Interviewer: A binder to this site must fit helices and loops where acidic and basic side chains lie among small nonpolar ones. The target is a YfbR-like 5'-deoxynucleotidase from Rhodobacterales.

Its sequence is: MNQAKAWLAGFVRRWHTHPILSATVDPIDGHSARVAILILQLRPDASAALLRAALLHDLGEFAVGDLAAPVKMRHPELYAAAGALEREAIEDLGFRFPDLDPAEVALLKLCDGIDAYLWALHHRPDVVCAHPGWIAHFDRLAVRAEDLGLRPEFEALVEGVRAGVF

The starting minibinder, 89 residues long, is: GIYLINGGSISEETLKKLEELVERLKKAKKDVELIVETRYEIAEIVDEVAKESGASYVDVELDVDYPKSSDGNYVFLFINLDGHSYAFV

Backbone model:
């Protein structure tokens, strides 16, 4: 067994089917670290299990790839099978994906989406601000954040990236 | 619960039906056949609503996850039709 396989899996690039963002360099390990950082920023007392889940959640994409959202909706059995295979790939790397409670799942989903939205906003604000899919993505995150009592924090993150000043 | 952003043309009757299907998913636990069947029912309703509304942009996301809660699944359904957003949490 290659002892570095898990480390190497982190180099898989995101956005490979996206016509615009595929030009950006967004490896899975960088994405996962940013998600964990967002979790800590929004909930400083986040559990170790939740932080481990953030680091591991996309690590299986080296084996399975990433299904586009329209395929997910039109082919639920394919989506279910791909999800099972992705989890299996993470286990084959030697990890056990943590069991999370519903609030932890919701926060992970929110931060995963926030990272994607902020990435797109940072690299292509012109597309994000005008395209209906990204406008819908903002609405989706606003609801996820509102449900967790984090809407002002989500909006502050968006404004910070939009402003572009470090 | 149901969140509405720039509420649109989806009828209250259809929203209640979608909410019932979301509740079915919450109670399905790891019953993959029931989850897949219910995902198809939701997709059919959304396709019908999009057709009836004449929407040119349609975005749908349905997350189903299995937390360690014994009471049920995590479910998030989001629908956007031409800028009108509906979310079921």
């Amino acid at each position: 067994m290659n002892q570095a396989k898990a480390w190497l899996a982190g180099f898989v690039r995101r956005w490979h089917t996206h016509p615009i963002l595929s030009a950006t360099v967004d490896p899975i390990d960088g994405h996962s670290a940013r998600v964990a950082i967002l979790i800590l920023q929004l909930r400083p007392d986040a559990s170790a299990a939740l932080l481990r889940a953030a680091l591991l959640h996309d690590l299986g994409e080296f084996a399975v790839g990433d299904l586009a959202a329209p395929v997910k909706m039109r082919h639920p059995e394919l989506y279910a099978a791909a999800g099972a295979l992705e989890r299996e790939a993470i286990e084959d790397l030697g990890f056990r994906f943590p069991d999370l409670d519903p609030a932890e799942v919701a926060l992970l989903k929110l931060c995963d989406g926030i990272d994607a939205y902020l990435w797109a906003l940072h690299h292509r604000p012109d597309v994000v601000c005008a395209h209906p899919g990204w406008i819908a993505h903002f609405d989706r995150l606003a609801v996820r954040a509102e449900d967790l009592g984090l809407r002002p924090e989500f909006e502050a993150l968006v404004e910070g990236v939009r402003a572009g000043v470090f | 619960g149901i969140y509405l952003i720039n509420g649109g043309s989806i009828s209250e009757e259809t929203l209640k039906k979608l909410e019932e299907l979301v509740e079915r998913l919450k109670k399905a636990k790891k019953d993959v056949e029931l989850i897949v069947e219910t995902r198809y029912e939701i997709a059919e309703i959304v396709d019908e609503v999009a057709k009836e509304s004449g929407a040119s942009y349609v975005d749908v996301e349905l997350d189903v996850d299995y937390p360690k809660s014994s009471d049920g699944n995590y479910v998030f359904l989001f629908i956007n039709l031409d800028g009108h957003s509906y979310a079921f949490v």

Designer: All structures and changes in binding here are predicted, not measured. The binder meets the target with its sheet, its second helix and nearby loops.

Interviewer: The first round is V36D+D59Q. Binder V36 rests against target P76 and E77, and D59 forms a salt bridge with target R140. Might this variant be expected to bind more poorly?

Designer: Yes, far poorer binding is expected. D36 has no stable contact, and Q59 only grazes target A136 and R140. An acid near E77 and the lost charge pair could each be costly.

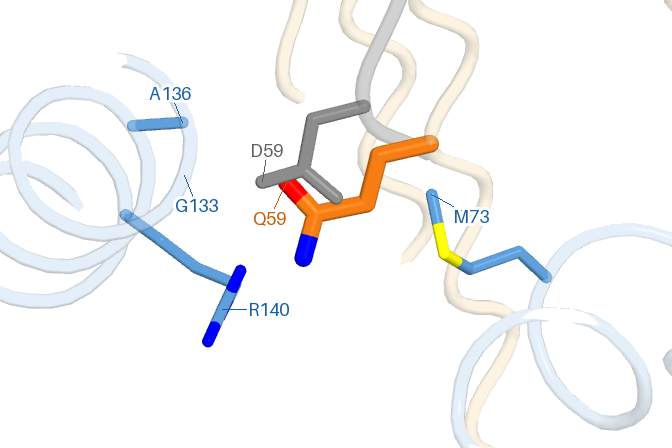
D59Q near target A136 and R140, with the old side chain gray, the new one orange and the target blue. Only one of the repeated predictions is pictured each time, with dashes for its possible hydrogen bonds; a bond that most other predictions lack is treated as absent in the text.

Interviewer: Next is D59K+K68R. Binder D59 pairs with target R140, while K68 lies along target D99 and L100, hydrogen-bonding to L100 backbone to backbone. How does it fare against the running best?

Designer: Far worse, in the prediction, with no reliable placement on the target. Lysine might repel R140, though its effect can't be separated from the other change.

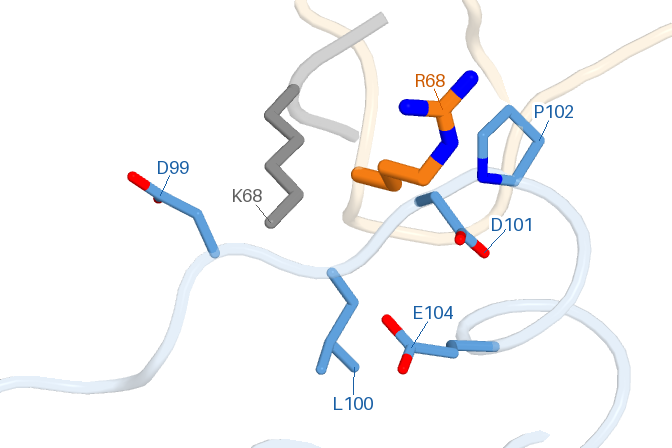
K68R overlaid on the earlier pose, near target D99 and L100.

Interviewer: In K68I+S85R+V89A, binder K68 leaves that same loop, S85 hydrogen-bonds to target D139, and V89 touches target D147. How does it stack up on binding?

Designer: Behind, as modelled. R85 gains a salt bridge to D139, but I68 and A89 hardly reach their partners, and binder Y3 and I5 lose contact with target V143 and D139. The lost packing may outweigh the new pair.

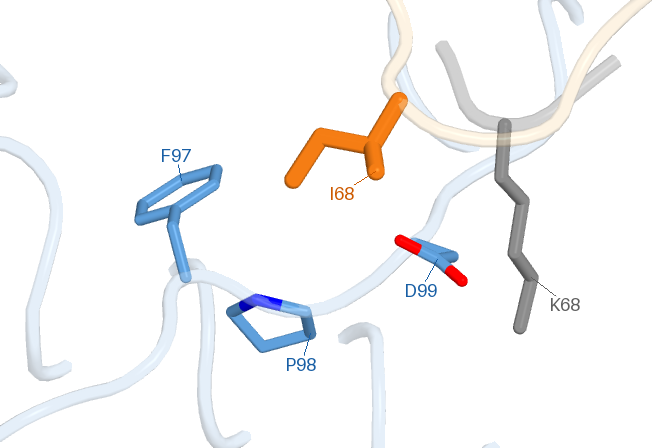
K68I near target F97, P98 and D99, with the old binder overlaid on the new pose.

Interviewer: Binder D59 pairs with target R140, and E61 with both R140 and R144. Would D59H+E61Q outcompete the running best?

Designer: No, it is predicted to lose heavily, and no dependable pose emerges. Removing both acids plausibly leaves those arginines short of countercharge.

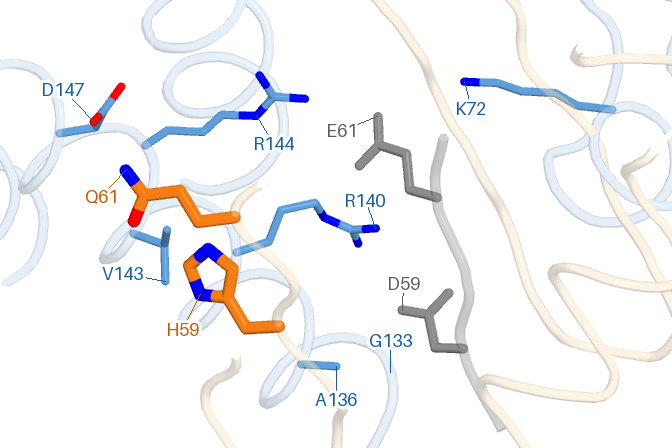
D59H+E61Q overlaid on the earlier pose, near target R140 and R144.

Interviewer: Now A43P+Y57W+S69H. Binder A43 skims target M73, Y57 sits on target P132 and G133, and S69 brushes target P102. Might binding be poorer?

Designer: Yes, it is expected to be much poorer, and the binding mode is uncertain. Proline could disrupt the second helix, or the larger rings could crowd the interface.

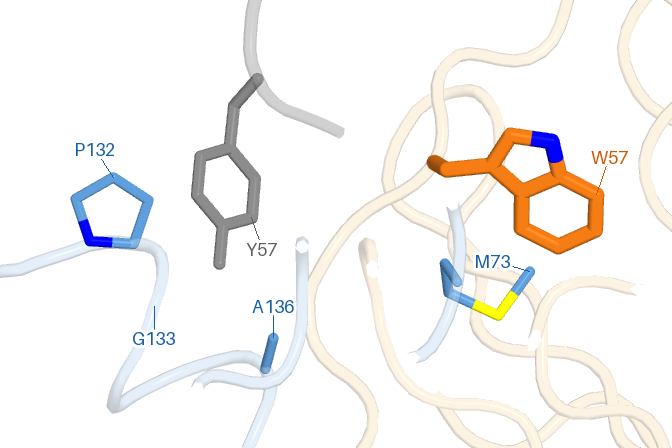
Y57W overlaid on the earlier pose, near target P132 and G133.

Interviewer: Then comes R39M+F76E. Binder R39 lies against target P76 and Y79, and F76 against target R140, V143 and R144. How does it fare?

Designer: It is predicted to fare better, and becomes the running best. M39 keeps the same neighbours. E76 forms salt bridges with both arginines, while binder D59 gives up its bridge to R140, and E61 and D63 theirs to R144. Glutamate probably suits this basic patch better than a ring, though M39 may contribute.

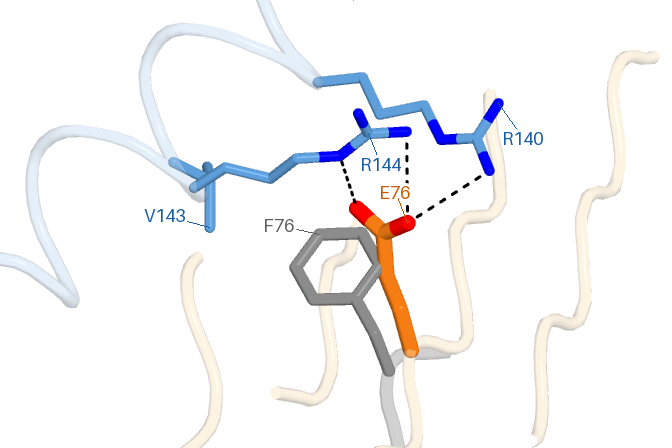
F76E beside target R140, V143 and R144.

Interviewer: On that new base comes E61D+S69G. Binder E61 pairs with target R140, and S69 makes a backbone hydrogen bond with target D99. How does it stack up?

Designer: Roughly level in predicted binding, so it isn't kept. D61 retains R140 and also pairs with target K72, while G69 loses its contact. Either acid seems workable at 61.

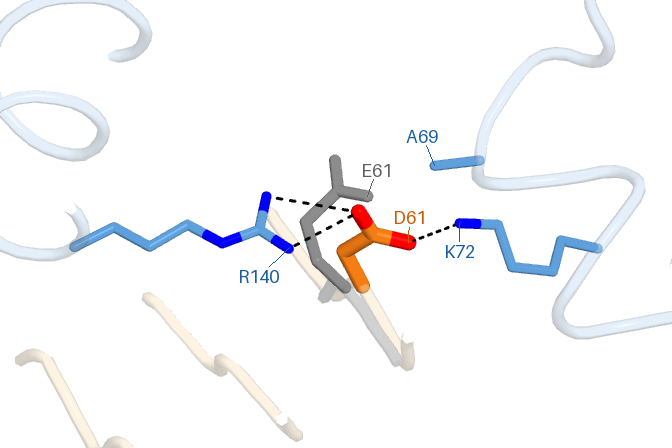
E61D near target K72 and R140.

Interviewer: Binder D47 pairs with target R74, G72 grazes target P102, and N80 touches target A136. Would D47S+G72A+N80Y outcompete the running best?

Designer: Plausibly not; they are modelled as evenly matched, and the running best stays. S47 loses the salt bridge, while A72 and Y80 keep the old neighbours. That bridge may be dispensable, unless the other changes compensate.

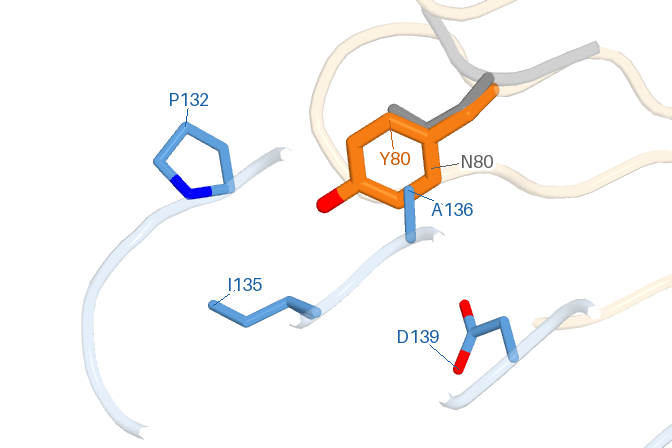
N80Y beside target A136.

Interviewer: With E61R+V89E, binder E61 is paired with target R140 beforehand, and V89 touches target V143 and D147. Might this bind more poorly?

Designer: Yes, poorer binding is expected. R61 sits close to R140, and E89 close to D147. Both put like charges together, so repulsion is a likely cause.

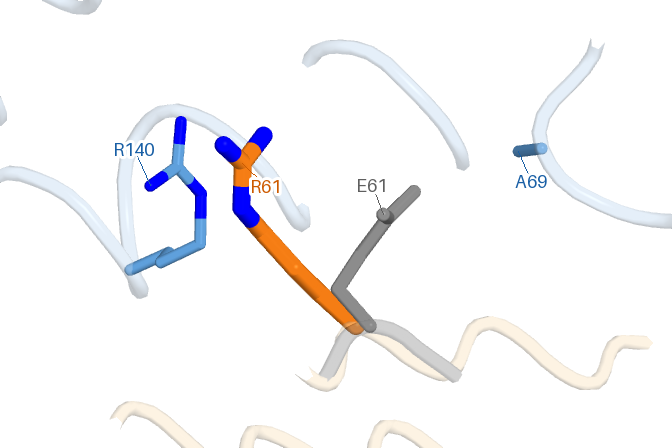
E61R near target A69 and R140.

Interviewer: Next is G1R+Y57F+K68R. Binder G1 has no lasting contact, Y57 covers target P132 and G133, and K68 touches target D99, with a backbone hydrogen bond. How does it fare?

Designer: Better, by prediction, and all three carry forward. R1 forms a salt bridge with target D147, and F57 keeps the ring's contacts. R68 reaches target F97, though it also nears the like charge of target R87. The new bridge may help, but no change is isolated.

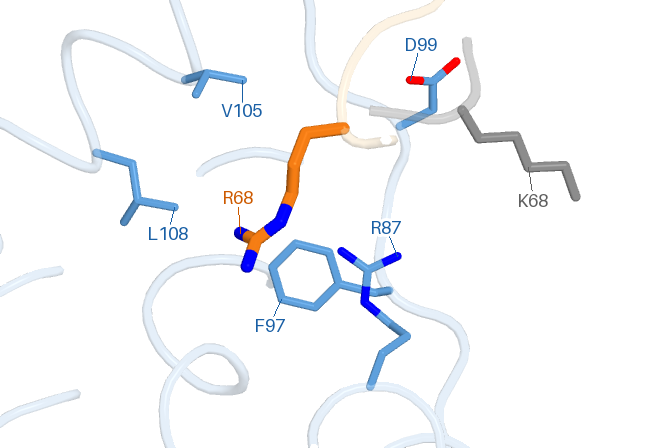
K68R near target R87, F97 and D99, with the old binder overlaid on the new pose.

Interviewer: In S9A+E19K+V32L, binder S9 and E19 make no regular target contact, and V32 just reaches target A80. How does it stack up?

Designer: Far behind in the prediction, without a trustworthy pose. The contacts don't explain this; an effect on the binder's own fold is possible.

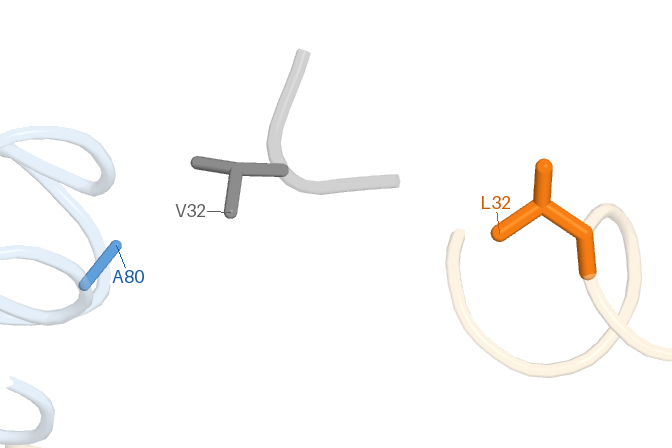
V32L overlaid on the earlier pose, near target A80.

Interviewer: Binder V36 meets target P76 and E77, M39 meets P76 and Y79, and A87 meets target V143. Would V36Y+M39Q+A87G outcompete the running best?

Designer: Yes, it is predicted to, and it takes over. Y36 lies on P76 and E77, Q39 keeps only P76, and G87 scarcely reaches V143. Since the other two shed contact, tyrosine's broad face against the proline is a tempting explanation, but an unproven one.

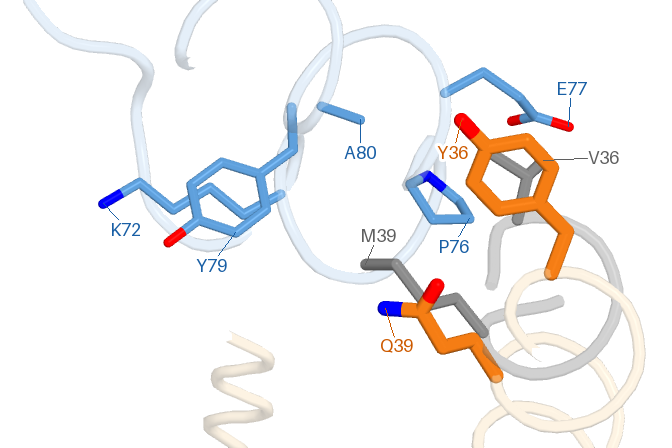
V36Y+M39Q near target P76, E77 and Y79.

Interviewer: Now I5K+Y40R. Binder I5 leans on target D139, while Y40 covers target P76 and E77 and hydrogen-bonds to E77. Might binding be poorer?

Designer: Yes, it should be poorer in the model, although K5 pairs with D139 and R40 with E77. Exposed salt bridges may not repay the cost of shedding water and replacing nonpolar side chains.

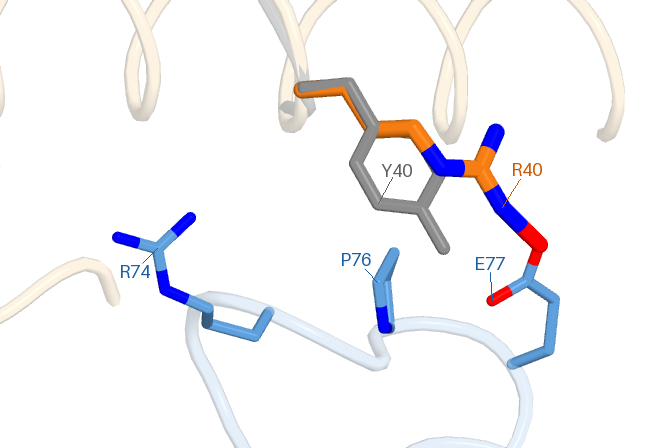
Y40R near target P76 and E77.

Interviewer: I5K+E12P+V32L again replaces the isoleucine beside target D139. Binder E12 and V32 have no consistent target contact here. How does it fare?

Designer: Far worse, as computed, with no credible pose. Proline may disturb the first helix. I5K and V32L each appear in an earlier losing variant too, which makes them suspects without settling the cause.

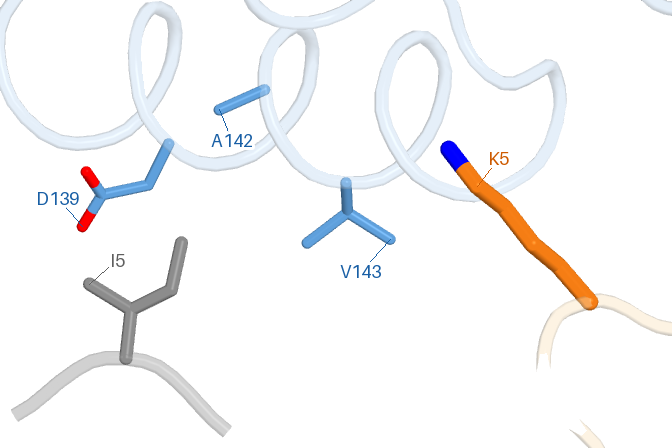
I5K overlaid on the earlier pose, near target D139, A142 and V143.

Interviewer: Next is Y3E+Q39L+R68E. Binder Y3 spans target V143, E146 and D147, hydrogen-bonding to D147. Q39 touches target P76, and R68 now touches target D99. How does it stack up?

Designer: Behind, according to the prediction. E3 keeps V143 but loses the hydrogen bond and brings its charge near E146. L39 still touches P76, and E68 touches D99 with a backbone hydrogen bond. Trading tyrosine for an acid beside acids seems the likeliest cost.

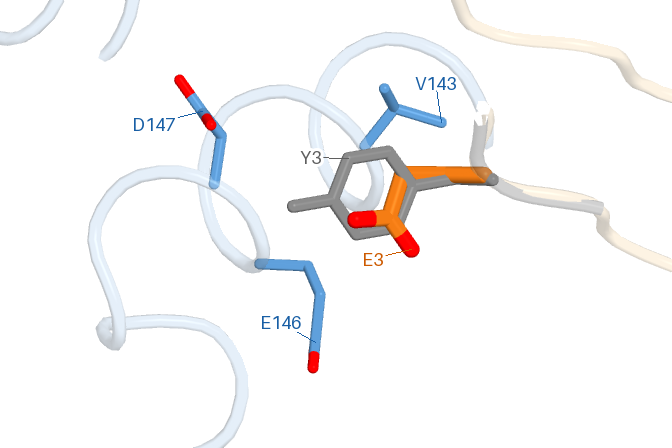
Y3E near target V143, E146 and D147.

Interviewer: Binder R1 now only brushes target D147, and F57 covers target P132 and G133. Would R1H+F57V outcompete the running best?

Designer: No, it is predicted to lose. H1 is similarly marginal, and V57 keeps P132 but loses G133. Valine may be too short to cover the surface that glycine leaves open.

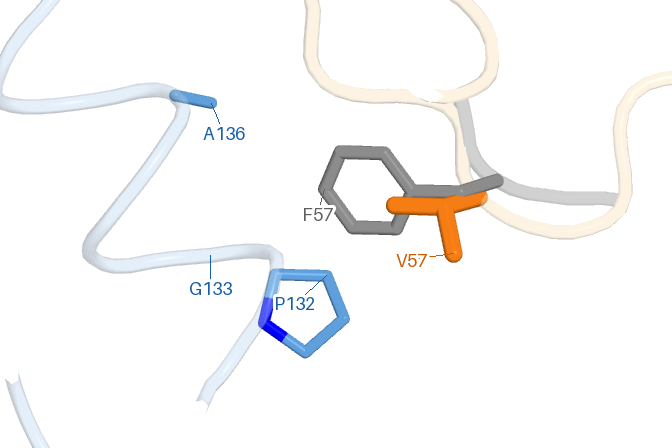
F57V near target P132 and G133.

Interviewer: In K29G+S69K+H84D, binder K29 and H84 lack stable target contacts, and S69 skims the target stretch from D99 to P102. Might this bind more poorly?

Designer: Yes, much poorer binding is expected, and the pose is unresolved. Those faint contacts offer no clear explanation.

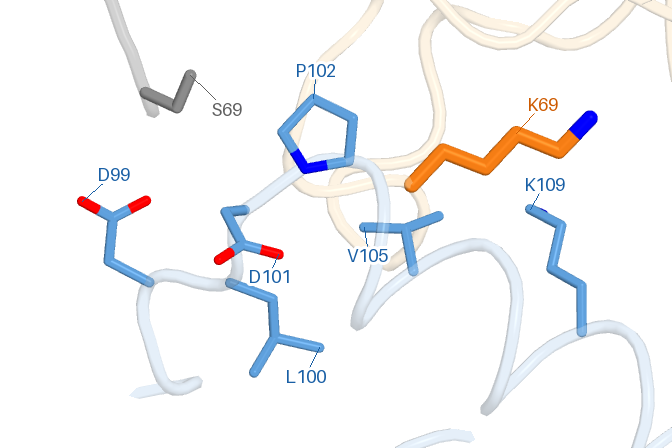
S69K overlaid on the earlier pose, near target D99, L100, D101 and P102.

Interviewer: Then Y40R+E48K+S70N. Binder Y40 rests on target P76 and E77, with its hydrogen bond to E77, while E48 and S70 have no regular partner. How does it fare?

Designer: About equally, as predicted, so the running best stays. None of the new residues holds a target contact. Y40 therefore looks replaceable, which shifts suspicion for the I5K+Y40R result toward I5K.

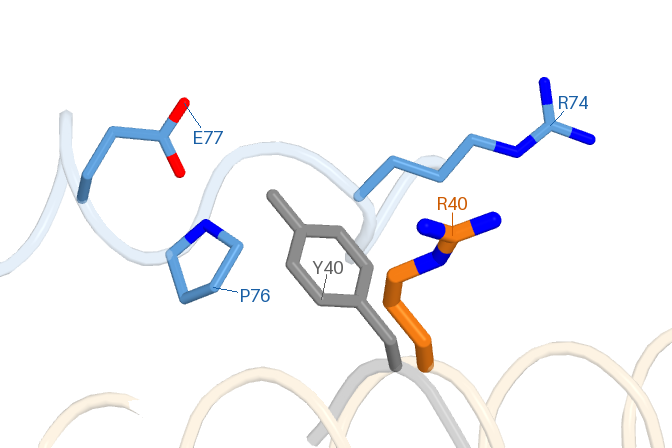
Y40R near target R74, P76 and E77.

Interviewer: Which design is best overall?

Designer: The one from round twelve, carrying G1R+V36Y+R39Q+Y57F+K68R+F76E+A87G. It is predicted to bind far better than the start, with a confidently modelled interface.

Its sequence is: RIYLINGGSISEETLKKLEELVERLKKAKKDVELIYETQYEIAEIVDEVAKESGASFVDVELDVDYPRSSDGNYVELFINLDGHSYGFV

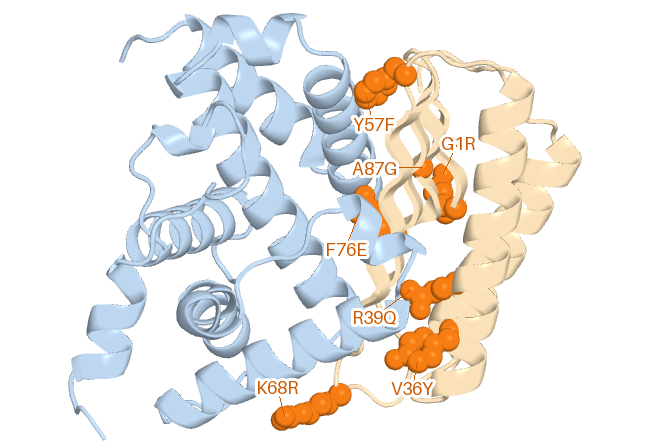
The final complex, with the target pale blue, the binder pale orange and the side chains that differ from the start as orange spheres.

Interviewer: What does this target want from a binder?

Designer: The predictions favor acids facing its basic patch: binder E76 against target R140 and R144, and glutamate or aspartate at binder 61 against R140. Binder D63 and D65 pair with target K109, though no round tests them. Every variant replacing binder D59 is predicted to do far worse, always with other changes and before E76 arrives.

Around those charges, the predictions favor rings and nonpolar side chains: binder Y3 along target V143, E146 and D147, I5 beside D139, phenylalanine or tyrosine at 57 over P132 and G133, Y36 on P76 and E77, and valine at 89 by V143 and D147. Binder Y74 and F78 add untested packing near target V105 and A136, respectively. Binder positions 39, 40, 47 and 80 look more tolerant.

They argue against a base at binder 61, acids at 3, 36 or 89, prolines within the helices and leucine at 32, and against assuming that a new salt bridge repays lost packing. Because every round combines changes, each preference remains an inference.